# Editing a nanobody against a bacterial response regulator

The target was a two-component response regulator from Enterobacteriaceae, possibly a single domain of it.

Target sequence: MKKFSSPSPVIRIGHFELNEPAAQISWFDTPLTLTRYEFLLLKTLLKSPGRVWSRQQLMDSVWEDAQDTYDRTIDTHIKTLRAKLRAINPDLSPINTHRGMGYSLRGL

Starting nanobody: QVQLQESGGGLVQPGGSLRLSCAASGDIFSIEAIGWYRQSPGKQRELVATIVNGSPQIHVYSVKGRFTISRENAKNAWYLQMNSLKPEDTGVYYCHAVLEGGGQSWGQGTQVTVSS

Predicted starting complex, target first:
């Protein structure tokens, strides 16, 4: 019996598929077109489903390169990610806001 | 509330082109994403293309390189340019808006018929 990959580099969380070597995330079997920062942010959320990440924790996890001028907030990237996910499936909103605490992703 | 009106559908020969337009009115600043879906009779509605924050994406492999989604700058109109049309592209094409706050809006659809 042939598996999807061996060993599988694809991690499935709900309707997400993360293929880390290919730098690709799919949502409902649809590859997402993501910027580098959007990919890293969504990957961080996906690898610890349900964990609440503060904005600073997300910045620390995602922004590793000091040469980047950080002129967009985590909030702006989350907004764009939500829109990209809802454009594919408008009935689900897997990224949760926890007021005063940060963001999490549910395994939907 | 957001209202969407599609136009530009019609009958076209295989190999021909059509440009579908989606005009939005109402609370247009609440629009987070625009999509085009299509549906043939007896089949499920299929997501064809999306544009989010100026980033277009084609979702149906067979139309890649033939269809382009775009937005008219400073206006409330979005387009689906459809080139090299094939009979399998026949269907009703719907404009769809994803709205801030979790809402969505649908147009009434425009018929595209590619007749051999």
């Amino acid at each position: 019996m042939k598996k999807f990959s061996s060993p599988s580099p694809v991690i499935r969380i709900g309707h997400f598929e993360l293929n880390e070597p290919a730098a690709q995330i799919s949502w409902f079997d649809t590859p997402l077109t993501l910027t580098r920062y959007e990919f890293l942010l969504l990957k961080t959320l996906l690898k610890s489903p349900g964990r609440v990440w503060s904005r600073q924790q997300l910045m620390d996890s995602v922004w590793e390169d000091a040469q980047d001028t950080y002129d967009r907030t985590i909030d702006t990237h989350i907004k764009t990610l939500r829109a990209k996910l809802r454009a594919i499936n408008p009935d689900l909103s897997p990224i949760n806001t926890h007021r005063g605490m940060g963001y999490s992703l549910r395994g939907l | 509330q957001v209202q969407l009106q599609e136009s530009g559908g019609g009958l076209v020969q295989p190999g021909g082109s059509l440009r579908l337009s989606c005009a939005a009115s109402g609370d247009i600043f609440s629009i987070e994403a625009i999509g085009w879906y299509r549906q043939s009779p007896g089949k499920q509605r299929e997501l064809v293309a999306t544009i989010v924050n100026g980033s277009p994406q084609i979702h149906v492999y067979s139309v890649k390189g033939r269809f382009t989604i775009s937005r008219e700058n400073a206006k409330n109109a979005w387009y689906l340019q459809m080139n090299s049309l094939k009979p399998e592209d026949t269907g009703v094409y719907y404009c769809h808006a994803v709205l801030e706050g979790g809402g969505q809006s649908w147009g009434q659809g425009t018929q595209v018929t590619v007749s051999s």

The site combined a helical stretch of the target, from Lys79 to Ile88, with loops around Thr33 and Pro90. The nanobody met it mainly through its three binding loops, CDR1, CDR2 and CDR3. Residues are numbered sequentially along each chain, not by an antibody scheme.

All structures and binding outcomes here were predicted by a model rather than measured. Each step was compared with the parent sequence, the best design up to that point.

## CDR3 and the target helix

Step 1 made the edit G102D, and the predicted effect was positive. Binder Gly102 had hydrogen-bonded to target Arg86 through its backbone. Aspartate kept that bond and added one to target Ser93, probably helping because its carboxylate could accept hydrogen bonds where glycine offered no side chain. G102D was carried forward.

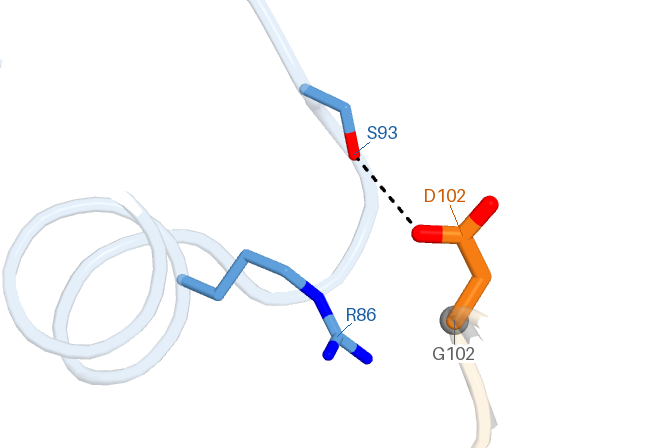
G102D, with the old side chain in gray, the new one in orange, and target Arg86 and Ser93 in blue. Here and below, any dashes link polar atoms that lie close in one sampled model; the discussion ignores those that don't recur across predictions.

Step 2 combined A33V, N53Q, V98A and Q104D, and came out far behind in the prediction. Binder Ala33 had grazed target Ala83 and Ala87, and binder Asn53 had grazed target Thr80. In CDR3, Val98 had rested against target Arg86, and Gln104 against target Pro90. The variant could not be placed reliably, so no individual edit could be blamed, and none was kept.

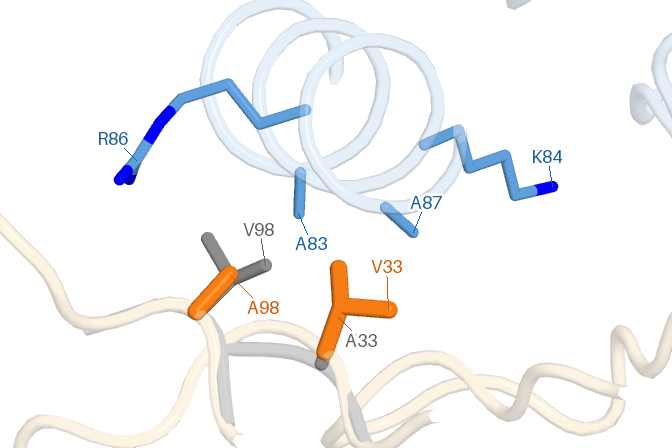
A33V and V98A overlaid on the parent's pose, with target Ala83, Lys84, Arg86 and Ala87.

With T50S in step 3, the modelled interaction got much weaker. Binder Thr50, in CDR2, had sat against target Ala87. Serine retains the hydroxyl but lacks threonine's methyl group, so a small nonpolar contact may have been lost, although there was no dependable pose to confirm this. Thr50 stayed.

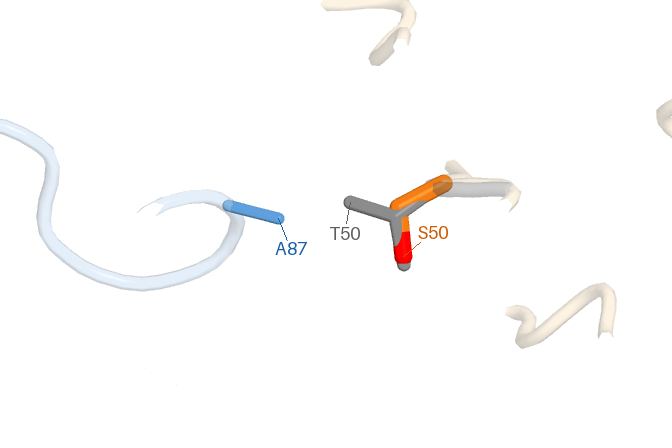
T50S overlaid on the parent's pose, with target Ala87.

Step 4 introduced A33E, V52I, V98A and D102S, a set computed to be strongly unfavorable. On the binder, it put a charge near target Ala83 and Ala87, enlarged the valine lying on target Ala83 and Lys84, trimmed the valine on target Arg86, and replaced the aspartate bonded to target Ser93. Any of these could have mattered. No clear binding arrangement emerged, and the set was dropped.

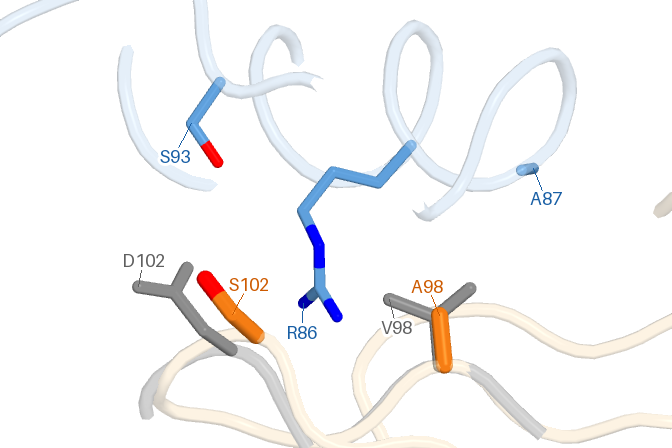
D102S and V98A overlaid on the parent's pose, with target Arg86, Ala87 and Ser93.

The variant in step 5 carried T50I, N53Q, H96L and D102W, and was expected to be a much weaker binder. Larger side chains replaced those facing target Ala87, Thr80 and Ser93, while leucine replaced the histidine against target Pro90. Crowding was plausible, but the placement was too uncertain to show it. The parent sequence stood.

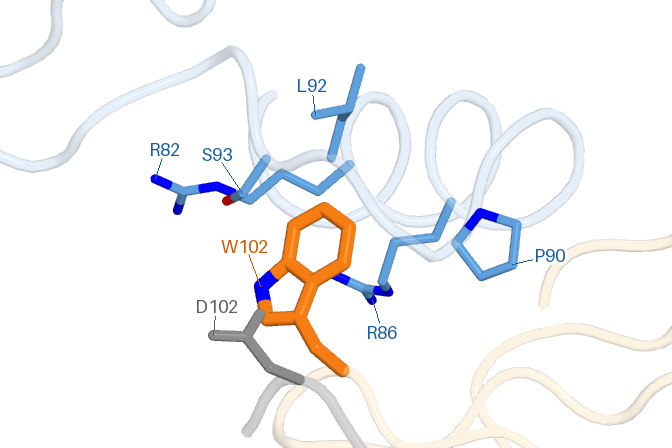
D102W with target Arg82, Arg86, Pro90, Leu92 and Ser93.

## Around target Ala83, Arg86 and Pro90

Step 6 brought together E32L, Q57I, G103K and Q104N, and came out ahead in the prediction. Binder Glu32, originally salt-bridged to target Arg86, by now only brushed the helix. Leucine instead settled against target Lys79 and Ala83, whose methylene and methyl groups suit a nonpolar partner. Binder Asn104 kept glutamine's contact with target Pro90, hydrogen-bonded to that residue's backbone, and both touched and hydrogen-bonded to target Arg86.

There were losses too. Binder Ile57 gave up glutamine's hydrogen bonds to target Pro31 and Thr33, and binder Lys103 lost glycine's backbone bond to target Arg86. Elsewhere on the binder, Tyr37 gained a bond to the backbone of target Ala87 and contact with target Pro90, Val98 took over from Val52 on target Ala83, and Leu99 lost its backbone bond to target Arg86. All four edits were carried forward, with their separate contributions unresolved.

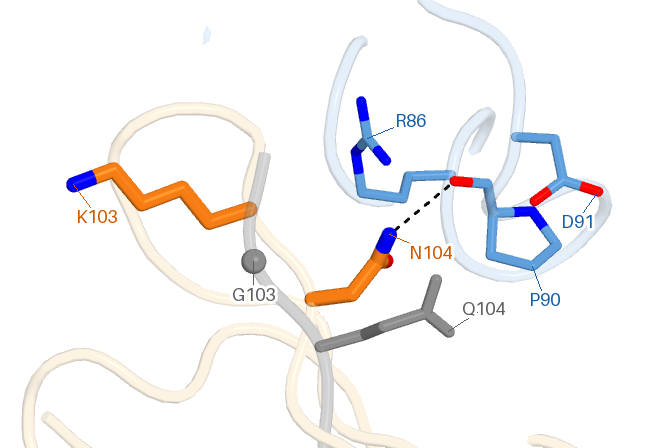
Q104N and G103K with target Arg86, Pro90 and Asp91.

For N104G in step 7, the predicted effect was strongly negative. Binder Asn104 had linked target Arg86 and Pro90, whereas glycine made no lasting contact. This suggested that the asparagine side chain helped anchor CDR3, though glycine's flexibility may also have contributed. Asn104 was retained.

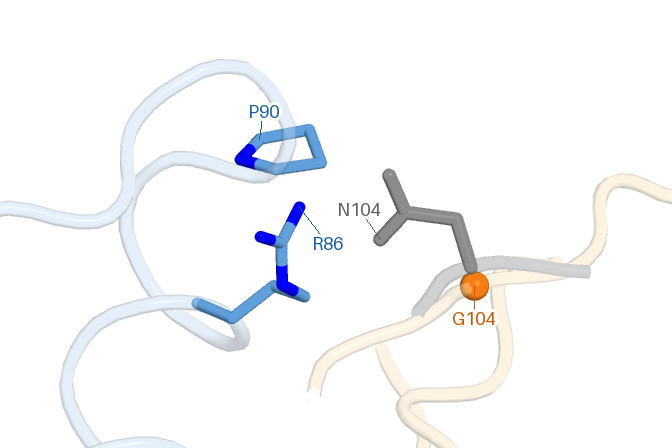
N104G with target Arg86 and Pro90.

Step 8 tried T50L, which was computed to be highly unfavorable and was discarded. Threonine had fitted against target Ala87, while the leucine variant found no reliable pose. Since the smaller serine had also fared poorly, binder position 50 seemed to need threonine's particular size and branching.

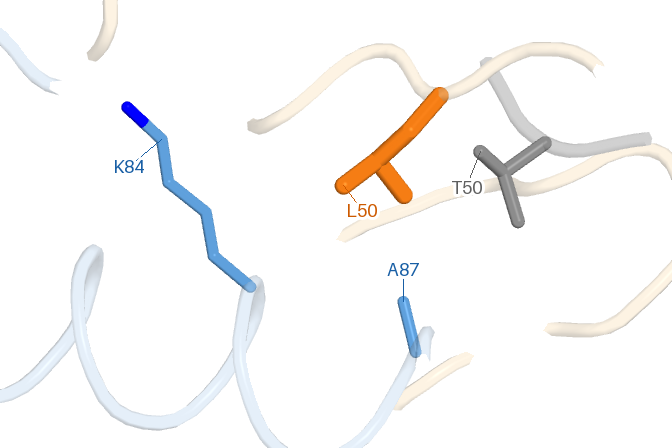
T50L with target Lys84 and Ala87.

In step 9, D102W alone made the modelled interaction far weaker. Binder Asp102 by then lay against target Arg82 and Arg86, formed a salt bridge and a backbone bond with the latter, and hydrogen-bonded to target Ser93. A bulky, uncharged indole cannot pair with arginine as a carboxylate does, which may explain the lack of a convincing complex. The edit was dropped.

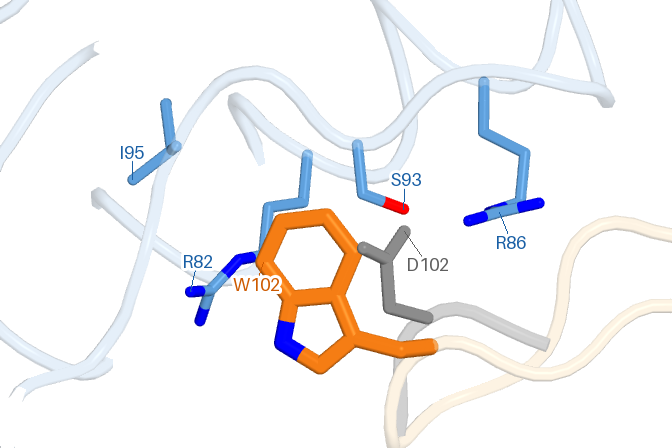
D102W overlaid on the parent's pose, with target Arg82, Arg86, Ser93 and Ile95.

Step 10, L32I, fell far behind in the prediction. Binder Leu32 had covered target Lys79 and Ala83. Isoleucine is the same size but branches closer to the backbone, so shape may have mattered, though its contacts could not be established. Leucine remained.

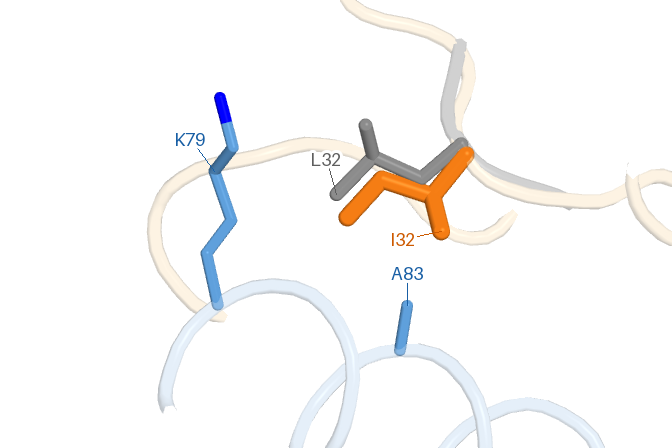
L32I overlaid on the parent's pose, with target Lys79 and Ala83.

## CDR2 and CDR3 across the helix and loops

Step 11 made the edit H59Y, and the variant was expected to be a stronger binder. Binder His59 had only skimmed target Thr30, and tyrosine held no consistent target contact, so the contacts did not explain the gain. Tyr59 entered the parent sequence.

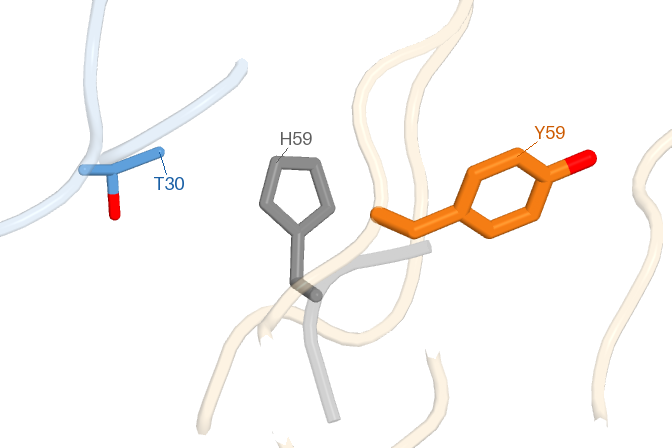
H59Y with target Thr30.

A33P, T50H, P56Q and N104R made up step 12, and their predicted effect was sharply negative. Binder Ala33 and Thr50 had faced target Ala87, binder Pro56 had leaned on target Thr33, and binder Asn104 had bonded to target Arg86 and Pro90. Proline might have strained CDR1, or the new arginine might have repelled target Arg86. With no trustworthy pose, the cause stayed open, and the edits were set aside.

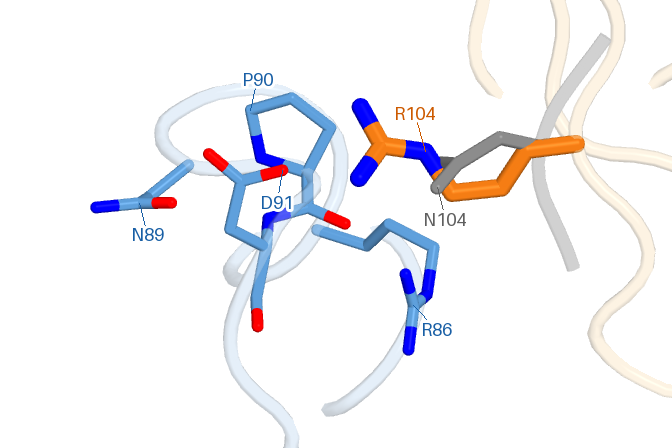
N104R overlaid on the parent's pose, with target Arg86, Asn89, Pro90 and Asp91.

Step 13 paired V98I with D102G, and the modelled interaction weakened greatly. Binder Val98 had nestled among target Ala83, Arg86 and Ala87, perhaps with little room to grow. Glycine at binder position 102 removed the charge that had paired with target Arg86. The variant's position was uncertain, the two effects could not be separated, and neither edit was kept.

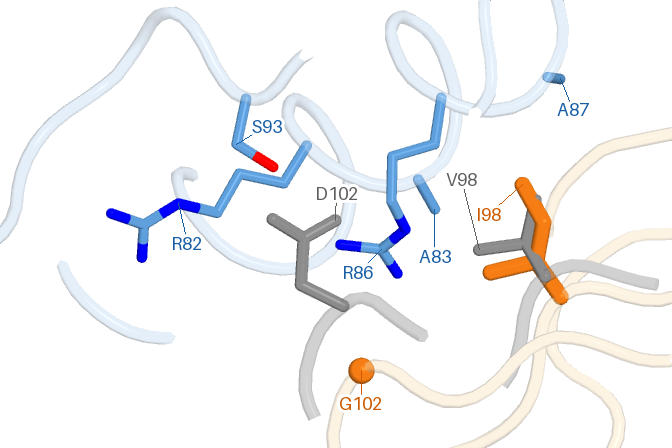
V98I and D102G with target Arg82, Ala83, Arg86, Ala87 and Ser93.

Step 14 paired S55H with E100G, which was computed to be favorable. Binder Ser55 had hydrogen-bonded to target Lys84. The larger histidine instead lay against target Leu32 and Thr33 and bonded to the latter's backbone. The backbone of binder Gly54 picked up target Lys84, and binder Val52 gained contact with target Ala83 and Ala87.

Meanwhile, E100G removed the binder's salt bridge to target Lys79. The closer fit of CDR2 may have outweighed that loss, but neither edit was tested alone. Both were carried forward.

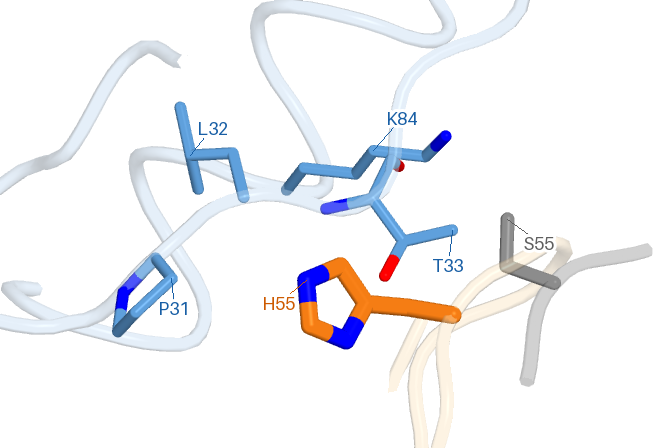
S55H with target Pro31, Leu32, Thr33 and Lys84.

With I58H and D102S, the variant in step 15 was expected to be a far weaker binder. Binder Ile58 had offered a nonpolar surface to target Thr30 and Ile88, and binder Asp102 now formed salt bridges with target Arg82 and Arg86. A polar ring and a neutral serine probably matched these patches less well, although no reliable complex showed which mattered. Both edits were discarded.

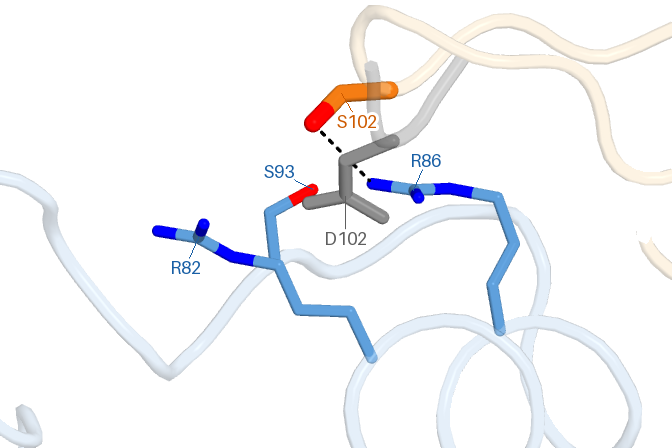
D102S with target Arg82, Arg86 and Ser93.

Step 16 applied H55S and N104Q, and came out well behind in the prediction. Binder Ser55 returned to target Lys84, abandoning target Leu32 and Thr33. Binder Gln104 still touched target Arg86 and bonded to the backbone of target Pro90, but the longer amide lost the hydrogen bond to that arginine. Also lost were the links from binder Val52, Gly54 and Asp102 that had provided packing on target Ala87, a bond to target Lys84 and a salt bridge to target Arg82, respectively. Either reversal could have been responsible, and neither was kept.

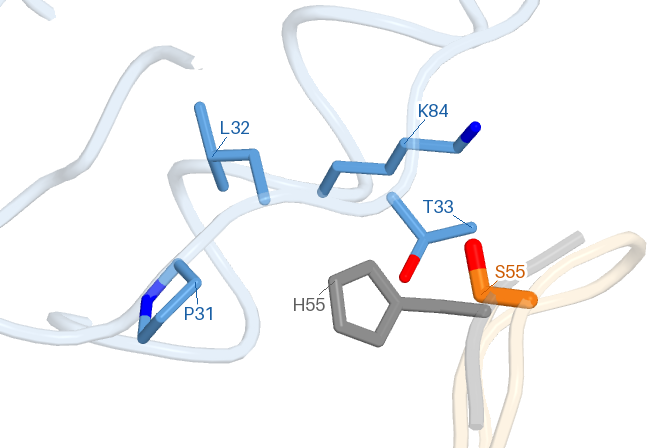
H55S with target Pro31, Leu32, Thr33 and Lys84.

## The whole interface

The best design came from step 14 and carried E32L, S55H, Q57I, H59Y, E100G, G102D, G103K and Q104N. It came out far ahead of the starting nanobody in the prediction, with a confidently modelled interface.

Final sequence: QVQLQESGGGLVQPGGSLRLSCAASGDIFSILAIGWYRQSPGKQRELVATIVNGHPIIYVYSVKGRFTISRENAKNAWYLQMNSLKPEDTGVYYCHAVLGGDKNSWGQGTQVTVSS

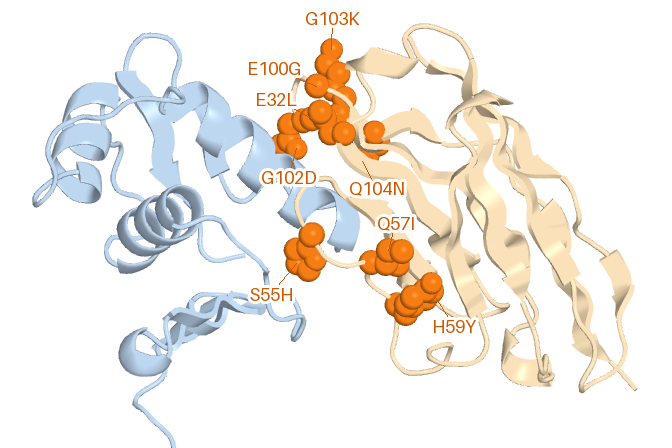
The final complex, with the target in pale blue, the binder in pale orange and the side chains that differ from the start as orange spheres.

The predictions favored short polar side chains around target Arg86: an aspartate at binder position 102, also reaching target Arg82 and Ser93, and an asparagine at binder position 104, also bonding to the backbone of target Pro90. Over target Ala83 and Ala87, they favored closely fitting, largely nonpolar surfaces, supplied by binder Leu32, Thr50, Val52 and Val98.

At the edges, binder His55, Pro56 and Ile58 met the target loop from Thr30 to Thr33. Binder Tyr37, His96 and Trp106 set their rings against target Pro90, and binder Arg45 paired with target Asp91. Tyrosine was preferred at binder position 59 without an evident contact.

The predictions argued against replacing binder Asp102, removing the side chain of Asn104, resizing Thr50 or shifting the branch point of the binder's Leu32. Against this helix, even conservative edits carried a large predicted cost.